Target: bacterial S-adenosylmethionine decarboxylase proenzyme.

Target sequence: MFKTFGQHYLVEYIGCEADRIAFVGPVREALLRAAEESRATILETFFHQFEPKGVSGMLFIAESHFSIHTWPEDGYAAFDVLTCGRMEPEKAVESLRKSLGARDVRCRVVSRGYGPEGGSA

Starting minibinder: GKRELIAIFKIVFDTGEENGMTGRQAMDLADELMEENGLPFENLSFELKILYDAFKDFMEPVLDR

The predicted pose of the binder on its target:
Amino acid sequence: MFKTFGQHYLVEYIGCEADRIAFVGPVREALLRAAEESRATILETFFHQFEPKGVSGMLFIAESHFSIHTWPEDGYAAFDVLTCGRMEPEKAVESLRKSLGARDVRCRVVSRGYGPEGGSA
Amino acid sequence: GKRELIAIFKIVFDTGEENGMTGRQAMDLADELMEENGLPFENLSFELKILYDAFKDFMEPVLDR
């Protein structure tokens, strides 16, 4: 039987400091710190610098992935983490809030995967 | 398994940026490399299918710009 139990955190950071979300360096640093603080194990990273500003980034982690997209002109970043492993996604969310200087955070959590039909006969 | 898949994704992303590929073209390359390496999508674990979809969702907007 195929099963995965995962939580998908869909996070919006509002009122971010523009300089912290404009370029790959600071965003990469923020994501790596978030992964460390949430106990995620990083396997690979991907980042893209948009011109003139703005970043898309992805971490493949042992537990699944982190991704972030930034709009410095709006002070806005969209972050998501899907995990079905041993990590603490709430710590990643808070780590990024601090690193990006967000004034407000909106977070939704969606369960992913096929739930067990764990009823015993 | 996972490391091989991620290595394929790195090759695909780098190749796609270097050659101006569309996201669709890049994912077609990914599928081809996955099959050549014994990792066809249909045989991936649920975890690895999620990684494939995450890479696709990240990579397509980047390359389609």
């Amino acid at each position: 039987m195929f099963k995965t139990f995962g939580q998908h955190y869909l996070v919006e950071y509002i009122g971010c400091e523009a300089d912290r979300i404009a370029f790959v360096g600071p965003v990469r640093e923020a994501l790596l710190r978030a992964a460390e603080e949430s106990r995620a194990t990083i396997l690979e990273t991907f980042f893209h610098q948009f011109e003139p500003k703005g970043v898309s980034g992805m971490l493949f982690i042992a537990e699944s992935h982190f991704s972030i997209h930034t709009w410095p002109e709006d002070g806005y970043a969209a972050f998501d983490v899907l995990t079905c492993g041993r990590m603490e996604p709430e710590k990643a969310v808070e780590s990024l809030r601090k690193s990006l200087g967000a004034r407000d955070v909106r977070c939704r959590v969606v369960s992913r995967g096929y739930g067990p039909e764990g009823g015993s006969a | 398994g996972k490391r091989e898949l991620i290595a394929i994704f790195k090759i695909v992303f780098d190749t796609g940026e270097e050659n101006g590929m569309t996201g669709r073209q890049a994912m077609d390359l990914a599928d081809e490399l996955m099959e050549e390496n014994g990792l066809p999508f249909e045989n991936l674990s649920f975890e690895l299918k999620i990684l494939y979809d995450a890479f696709k969702d990240f990579m397509e907007p980047v390359l389609d710009r």

All structures and effects on binding here are computed predictions, not measurements.

## Variant 1: Phe9→Val

The binder is changed by Phe9→Val in helix 1. The starting design cannot be placed reliably on the target, so Phe9 has no assignable contacts. What follows for predicted binding is an enhancement.

The binder now takes a defined position, with Val9 against target Phe46 and Phe60. A smaller aliphatic side chain probably fits this aromatic patch more easily than another ring. This variant becomes the reference, the design on which further changes are made and against which they are judged.

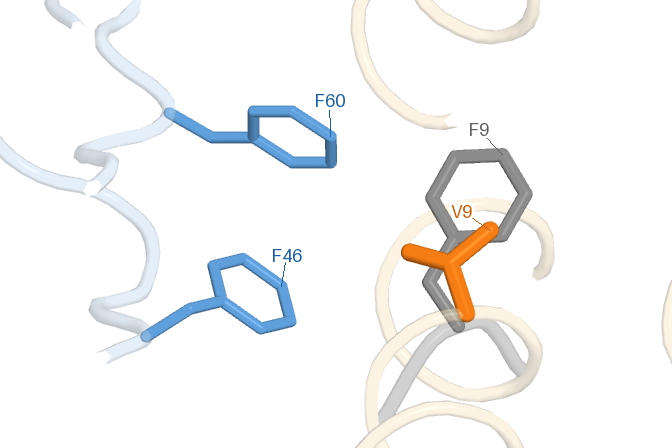
Binder Phe9→Val beside target Phe46 and Phe60, with the old side chain gray, the new one orange and target residues blue. Only one of the repeated predictions is pictured each time, with dashes for its possible hydrogen bonds; a bond that most other predictions lack is treated as absent in the text.

## Variant 2: Pro61→Val

Binder Pro61, in helix 3, rests on target His69. In the prediction, Pro61→Val appears to improve binding.

Val61 keeps that contact. Elsewhere, binder Arg65 gains packing against target Trp71, and binder Lys10 trades a hydrogen bond to the backbone of target Thr45 for a salt bridge with target Glu44. Valine has the backbone NH that proline lacks, so it may steady the helix while keeping the contact nonpolar. The change is carried forward.

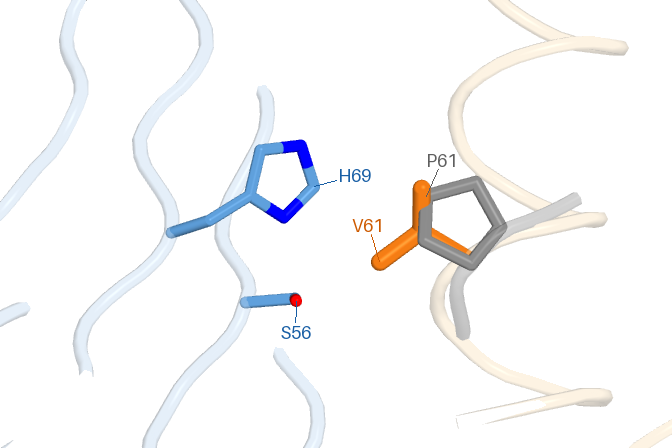
Binder Pro61→Val with target Ser56 and His69.

## Variant 3: Phe13→Val + Phe46→Val + Ile50→Trp

In helix 1, binder Phe13 touches target Phe46. In helix 3, the binder's own Phe46 lies against target Phe5, Gly113 and Tyr114, and its Ile50 against target Leu82 and Arg112. The binder bearing all three changes is predicted to engage the target far less tightly than the reference does.

Val13 still meets target Phe46, Val46 reaches only target Thr4, and Trp50 spreads over target Thr4, Gly6, Leu82, Cys84, Arg112 and Gly113. Binder Glu47 loses target Phe5, and binder Phe55 loses target Phe60. Removing two rings may cost more than the tryptophan returns, but no single change can be blamed. The reference stands.

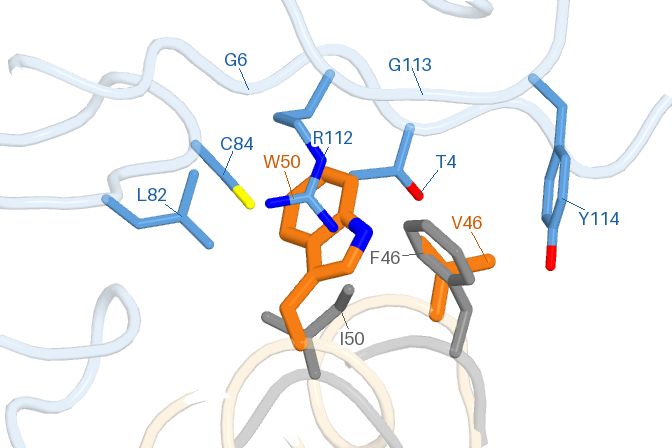
Binder Phe46→Val + Ile50→Trp with target Thr4, Gly6, Leu82, Cys84, Arg112, Gly113 and Tyr114.

## Variant 4: Phe13→Asp + Phe58→Val

Binder Phe13 touches target Phe46, while binder Phe58, in helix 3, sits among target Phe46, Ser56, Gly57, Met58 and His69. Introducing both changes sharply decreases predicted affinity.

No dependable binding position remains. Placing a charge beside an aromatic surface and shrinking a well-surrounded ring could each be harmful, and their effects are not separated here. Neither is kept.

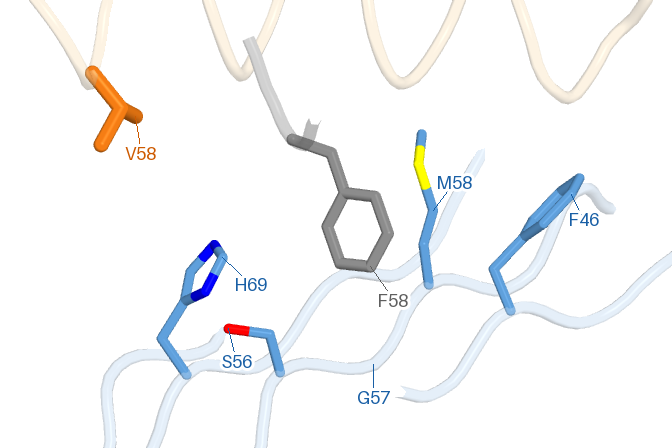
Binder Phe58→Val, overlaid on the reference pose, with target Phe46, Ser56, Gly57, Met58 and His69.

## Variant 5: Ile50→Trp + Leu51→Tyr

In helix 3, binder Ile50 contacts target Leu82 and Arg112, and binder Leu51 contacts target Ser64 and His65. The computed effect of the paired changes on binding is favorable.

Trp50 keeps the isoleucine's partners and adds target Phe5. Tyr51 lies against target Phe60 and Ser64 and hydrogen-bonds to the backbone of target Ile61 and Ala62. Binder Glu17 gains contact with target His48, while the Lys10 salt bridge and the contact of binder Glu47 with target Phe5 disappear. The larger aromatics plausibly cover more surface, with the tyrosine adding a polar anchor, but the credit belongs to the pair. Both enter the reference.

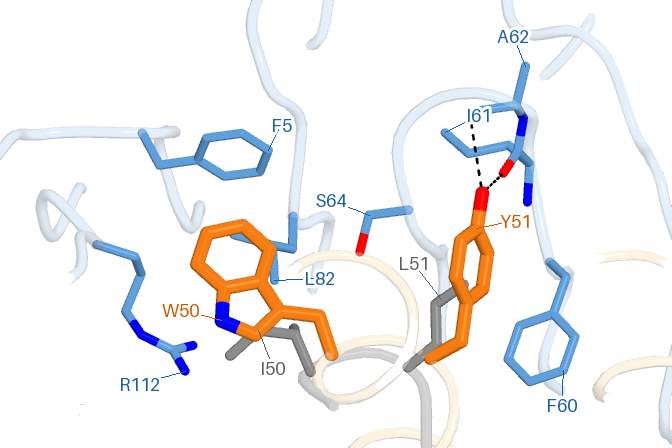
Binder Ile50→Trp + Leu51→Tyr with target Phe5, Phe60, Ile61, Ala62, Ser64, Leu82 and Arg112.

## Variant 6: Val9→Leu

The binder is changed by Val9→Leu, where valine touches target Phe46 and Phe60. The modelled result is stronger binding.

Leu9 contacts only target Phe60, so the contacts alone do not explain the gain. Leucine favors a helix more than valine does, and may do so here without the rigid bulk of the original phenylalanine. Leu9 is retained.

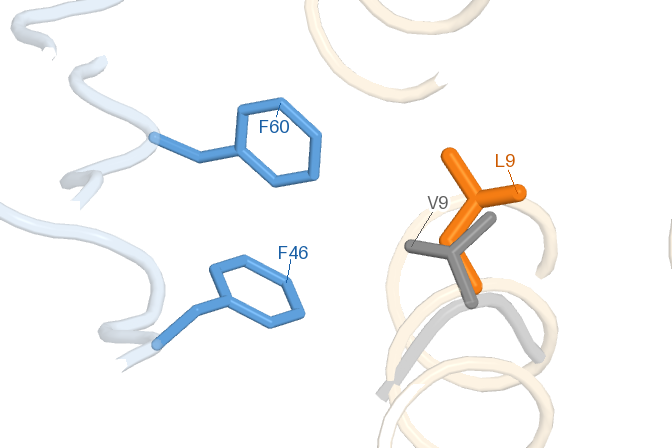
Binder Val9→Leu with target Phe46 and Phe60.

## Variant 7: Phe13→Tyr

Binder Phe13 still leans on target Phe46. Phe13→Tyr appears to impair predicted binding.

Tyr13 preserves the ring contact and adds a hydrogen bond to the backbone of target Phe47. One possibility is that this bond does not repay the cost of stripping water from the hydroxyl. An added contact need not improve a design, and Phe13 stays.

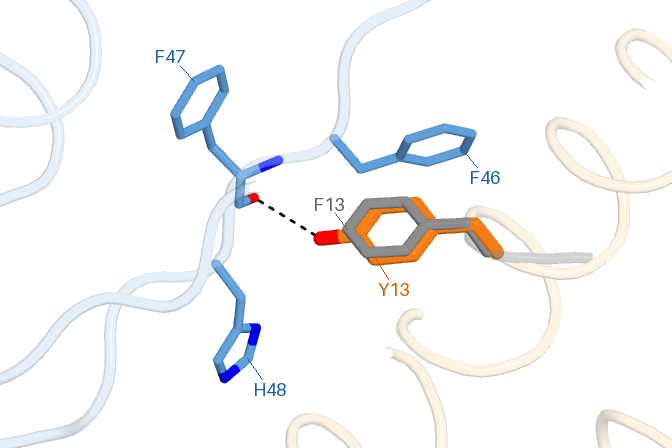
Binder Phe13→Tyr with target Phe46, Phe47 and His48.

## Variant 8: Lys10→Arg + Glu17→Val + Phe46→Val

In helix 1, binder Lys10 touches target Glu44 and Phe46 and hydrogen-bonds to the backbone of target Thr45, while binder Glu17 packs against and hydrogen-bonds to target His48. Binder Phe46 now rests on target Thr4 and Tyr114. The binder bearing these changes is expected to engage the target more tightly than the reference does.

Arg10 forms a salt bridge with target Glu44 while keeping the backbone bond and the aromatic contact. Val17 only grazes target His48, Val46 retains the old ring's partners, and binder Phe55 loses target Met58. The salt bridge is a plausible source of the gain, though it is not isolated. All three changes are adopted.

Ile50→Trp and Phe46→Val have now each appeared in an improved design. That casts suspicion on Phe13→Val in variant 3, although the surrounding sequences differ.

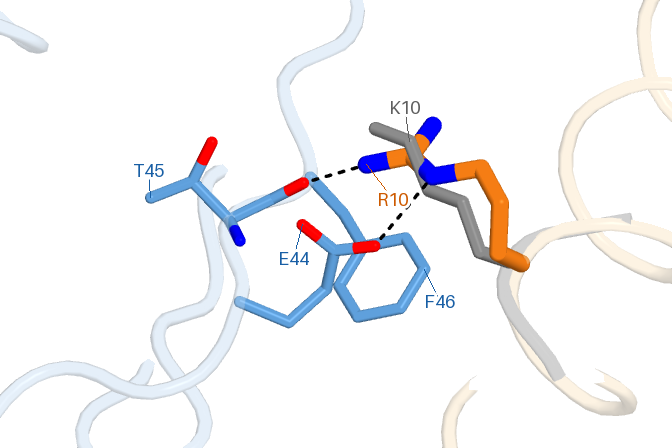
Binder Lys10→Arg with target Glu44, Thr45 and Phe46.

## Variant 9: Arg10→Val

Binder Arg10 ties helix 1 to the target strand carrying Glu44, Thr45 and Phe46. Introducing Arg10→Val greatly decreases computed affinity.

The binder shifts to a different position, where Val10 merely brushes target Met58 and His69. A short nonpolar side chain can supply neither the salt bridge nor the hydrogen bond, which suggests that these help to orient the binder. Arg10 is kept.

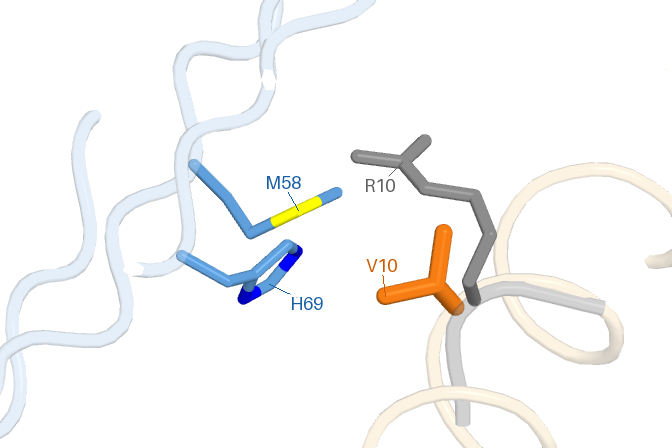
Binder Arg10→Val, with the reference binder overlaid on the new pose, near target Met58 and His69.

## Variant 10: Lys49→Met

Binder Lys49, in helix 3, makes only glancing contact with target Tyr114. The predicted effect of Lys49→Met on binding is essentially null.

Met49 finds no consistent partner on the target. The position probably lies too far toward the edge of the interface for this loss of charge to matter. The reference is unchanged.

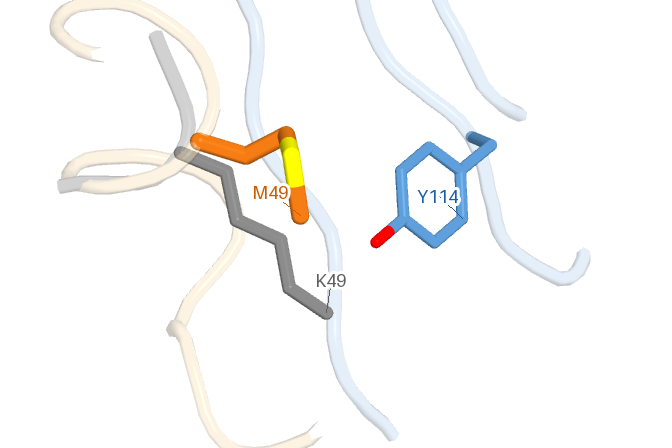
Binder Lys49→Met near target Tyr114.

## Variant 11: Val61→Thr

The binder is changed by Val61→Thr, at its contact with target His69. What follows is a severe impairment of predicted binding.

The binder can no longer be placed with confidence. Threonine is close to valine in shape but swaps a methyl for a hydroxyl. Since both proline and valine support a defined complex, the site seems to need a nonpolar side chain. Val61 remains.

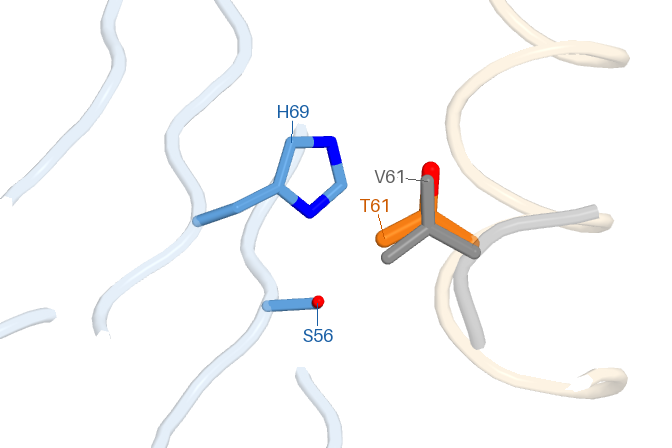
Binder Val61→Thr, overlaid on the reference pose, with target Ser56 and His69.

## Variant 12: Arg10→Phe

Besides its polar bonds to target Glu44 and Thr45, binder Arg10 lies against target Phe46. In the model, Arg10→Phe appears to impair binding heavily.

No reliable arrangement of the complex emerges. A ring might in principle pair with target Phe46, but it apparently cannot replace arginine's charge and hydrogen bonding. The change is dropped.

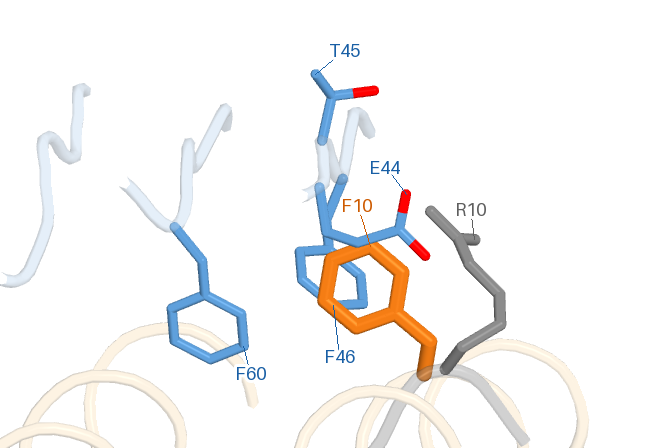
Binder Arg10→Phe, overlaid on the reference pose, with target Glu44, Thr45, Phe46 and Phe60.

## Variant 13: Arg10→Gln

Binder Arg10 again starts in contact with target Glu44, Thr45 and Phe46. The binder bearing Arg10→Gln is predicted to hold the target much less tightly than the reference does.

Gln10 keeps the packing against target Phe46 but makes neither the salt bridge nor the backbone bond, and binder Trp50 loses target Gly6. Polarity alone seems insufficient without arginine's reach and positive charge. The reference stands.

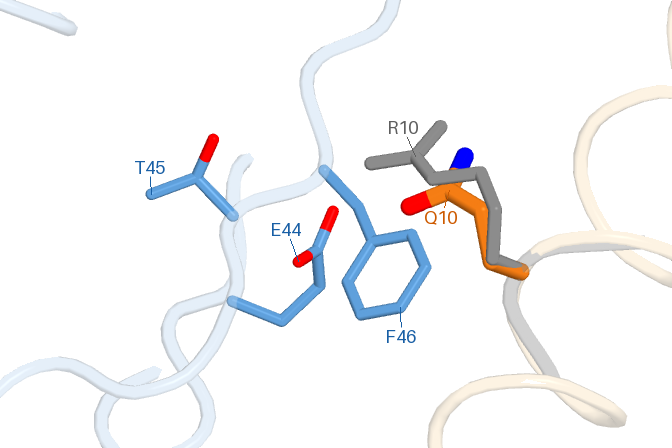
Binder Arg10→Gln with target Glu44, Thr45 and Phe46.

## Variant 14: Val62→Tyr

Binder Val62, late in helix 3, sits against target His48. Introducing Val62→Tyr lowers modelled affinity by a wide margin.

Tyr62 loses that contact and only skims target Phe50 and Ser56. The ring is probably too large for the space that valine fills. Val62 is retained.

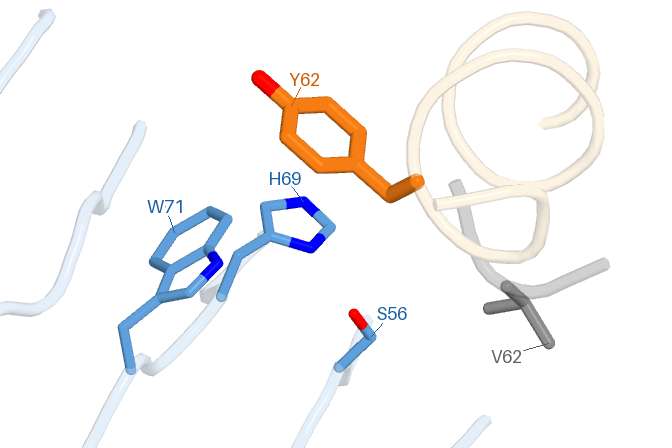
Binder Val62→Tyr, with the reference binder overlaid on the new pose, near target Ser56, His69 and Trp71.

## Variant 15: Phe58→Tyr + Arg65→His

Binder Phe58 nestles among target Phe46, Ser56, Gly57, Met58 and His69. Binder Arg65, in the terminal loop, touches target Phe50 and Trp71 and hydrogen-bonds to the backbone of target Thr70. The computed effect of the two changes on binding is strongly unfavorable.

Tyr58 keeps the ring's contacts and adds hydrogen bonds to the backbone of target Phe46 and Ser56, whereas His65 retains only target Phe50. The cost could come from burying a hydroxyl, from losing the terminal contacts, or from both. Neither change is carried forward.

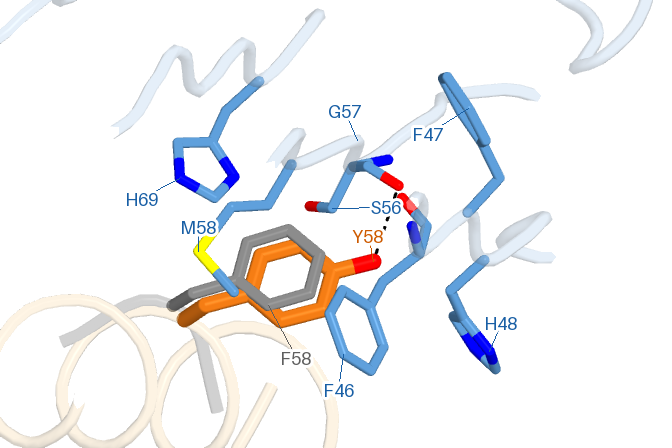
Binder Phe58→Tyr with target Phe46, Phe47, His48, Ser56, Gly57, Met58 and His69.

## Variant 16: Arg10→Glu

The binder is changed by Arg10→Glu, at the residue that bonds to target Glu44 and Thr45 and touches target Phe46. Predicted binding falls steeply.

Glu10 still packs against target Glu44 and Phe46, but the backbone bond is gone and two negative charges now sit close together. Repulsion likely compounds the loss of the salt bridge, consistent with the other replacements that remove this positive charge. Arg10 stays.

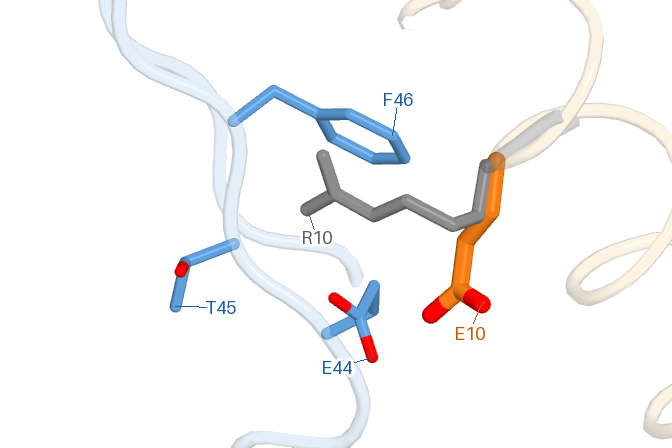
Binder Arg10→Glu with target Glu44, Thr45 and Phe46.

## Final design

The best design is variant 8, with a confidently modelled interface and far better predicted binding than the start. It carries Phe9→Leu + Lys10→Arg + Glu17→Val + Phe46→Val + Ile50→Trp + Leu51→Tyr + Pro61→Val.

Final sequence: GKRELIAILRIVFDTGVENGMTGRQAMDLADELMEENGLPFENLSVELKWYYDAFKDFMEVVLDR

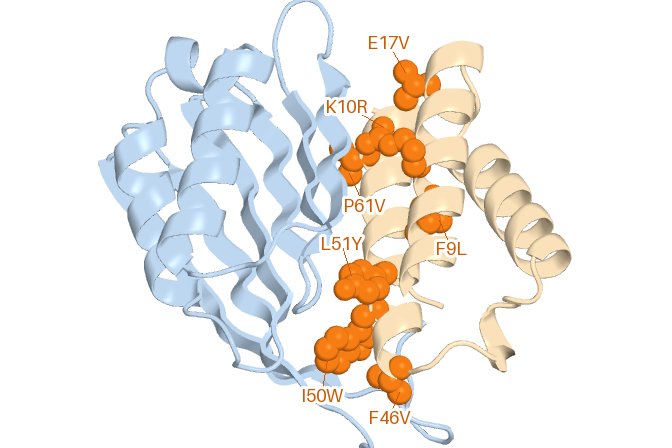
The final complex, with the target pale blue, the binder pale orange and side chains that differ from the start as orange spheres.

## What the target wants

The predictions favor two helices laying mostly nonpolar side chains across the target's strands, centered on target Phe46 and Phe60. On binder helix 1, they favor Leu9 over valine or phenylalanine, and Phe13 over tyrosine. Position 10 calls for a long, positively charged side chain, with arginine reaching both target Glu44 and the backbone of target Thr45.

On helix 3, the favored design has Trp50 near target Leu82 and Tyr51 bonded to the backbone of target Ile61, a pair that improved predicted binding together. Binder Phe58 covers the patch around target Met58, and compact, nonpolar Val61 and Val62 meet target His69 and His48. Beyond the helix, binder Arg65 reaches target Phe50, Thr70 and Trp71. Phe58 and Arg65 are tested only in combined changes, and binder Ile6, Ala54 and Phe55 make contacts but are untested. Binder position 46 can accommodate valine, and position 49 tolerates methionine.

The predictions argue against a neutral or acidic residue at binder position 10, proline or threonine at 61, and a bulky ring at 62. They also advise caution with hydroxyls on the rings at 13 and 58, where new backbone hydrogen bonds come with weaker predicted binding.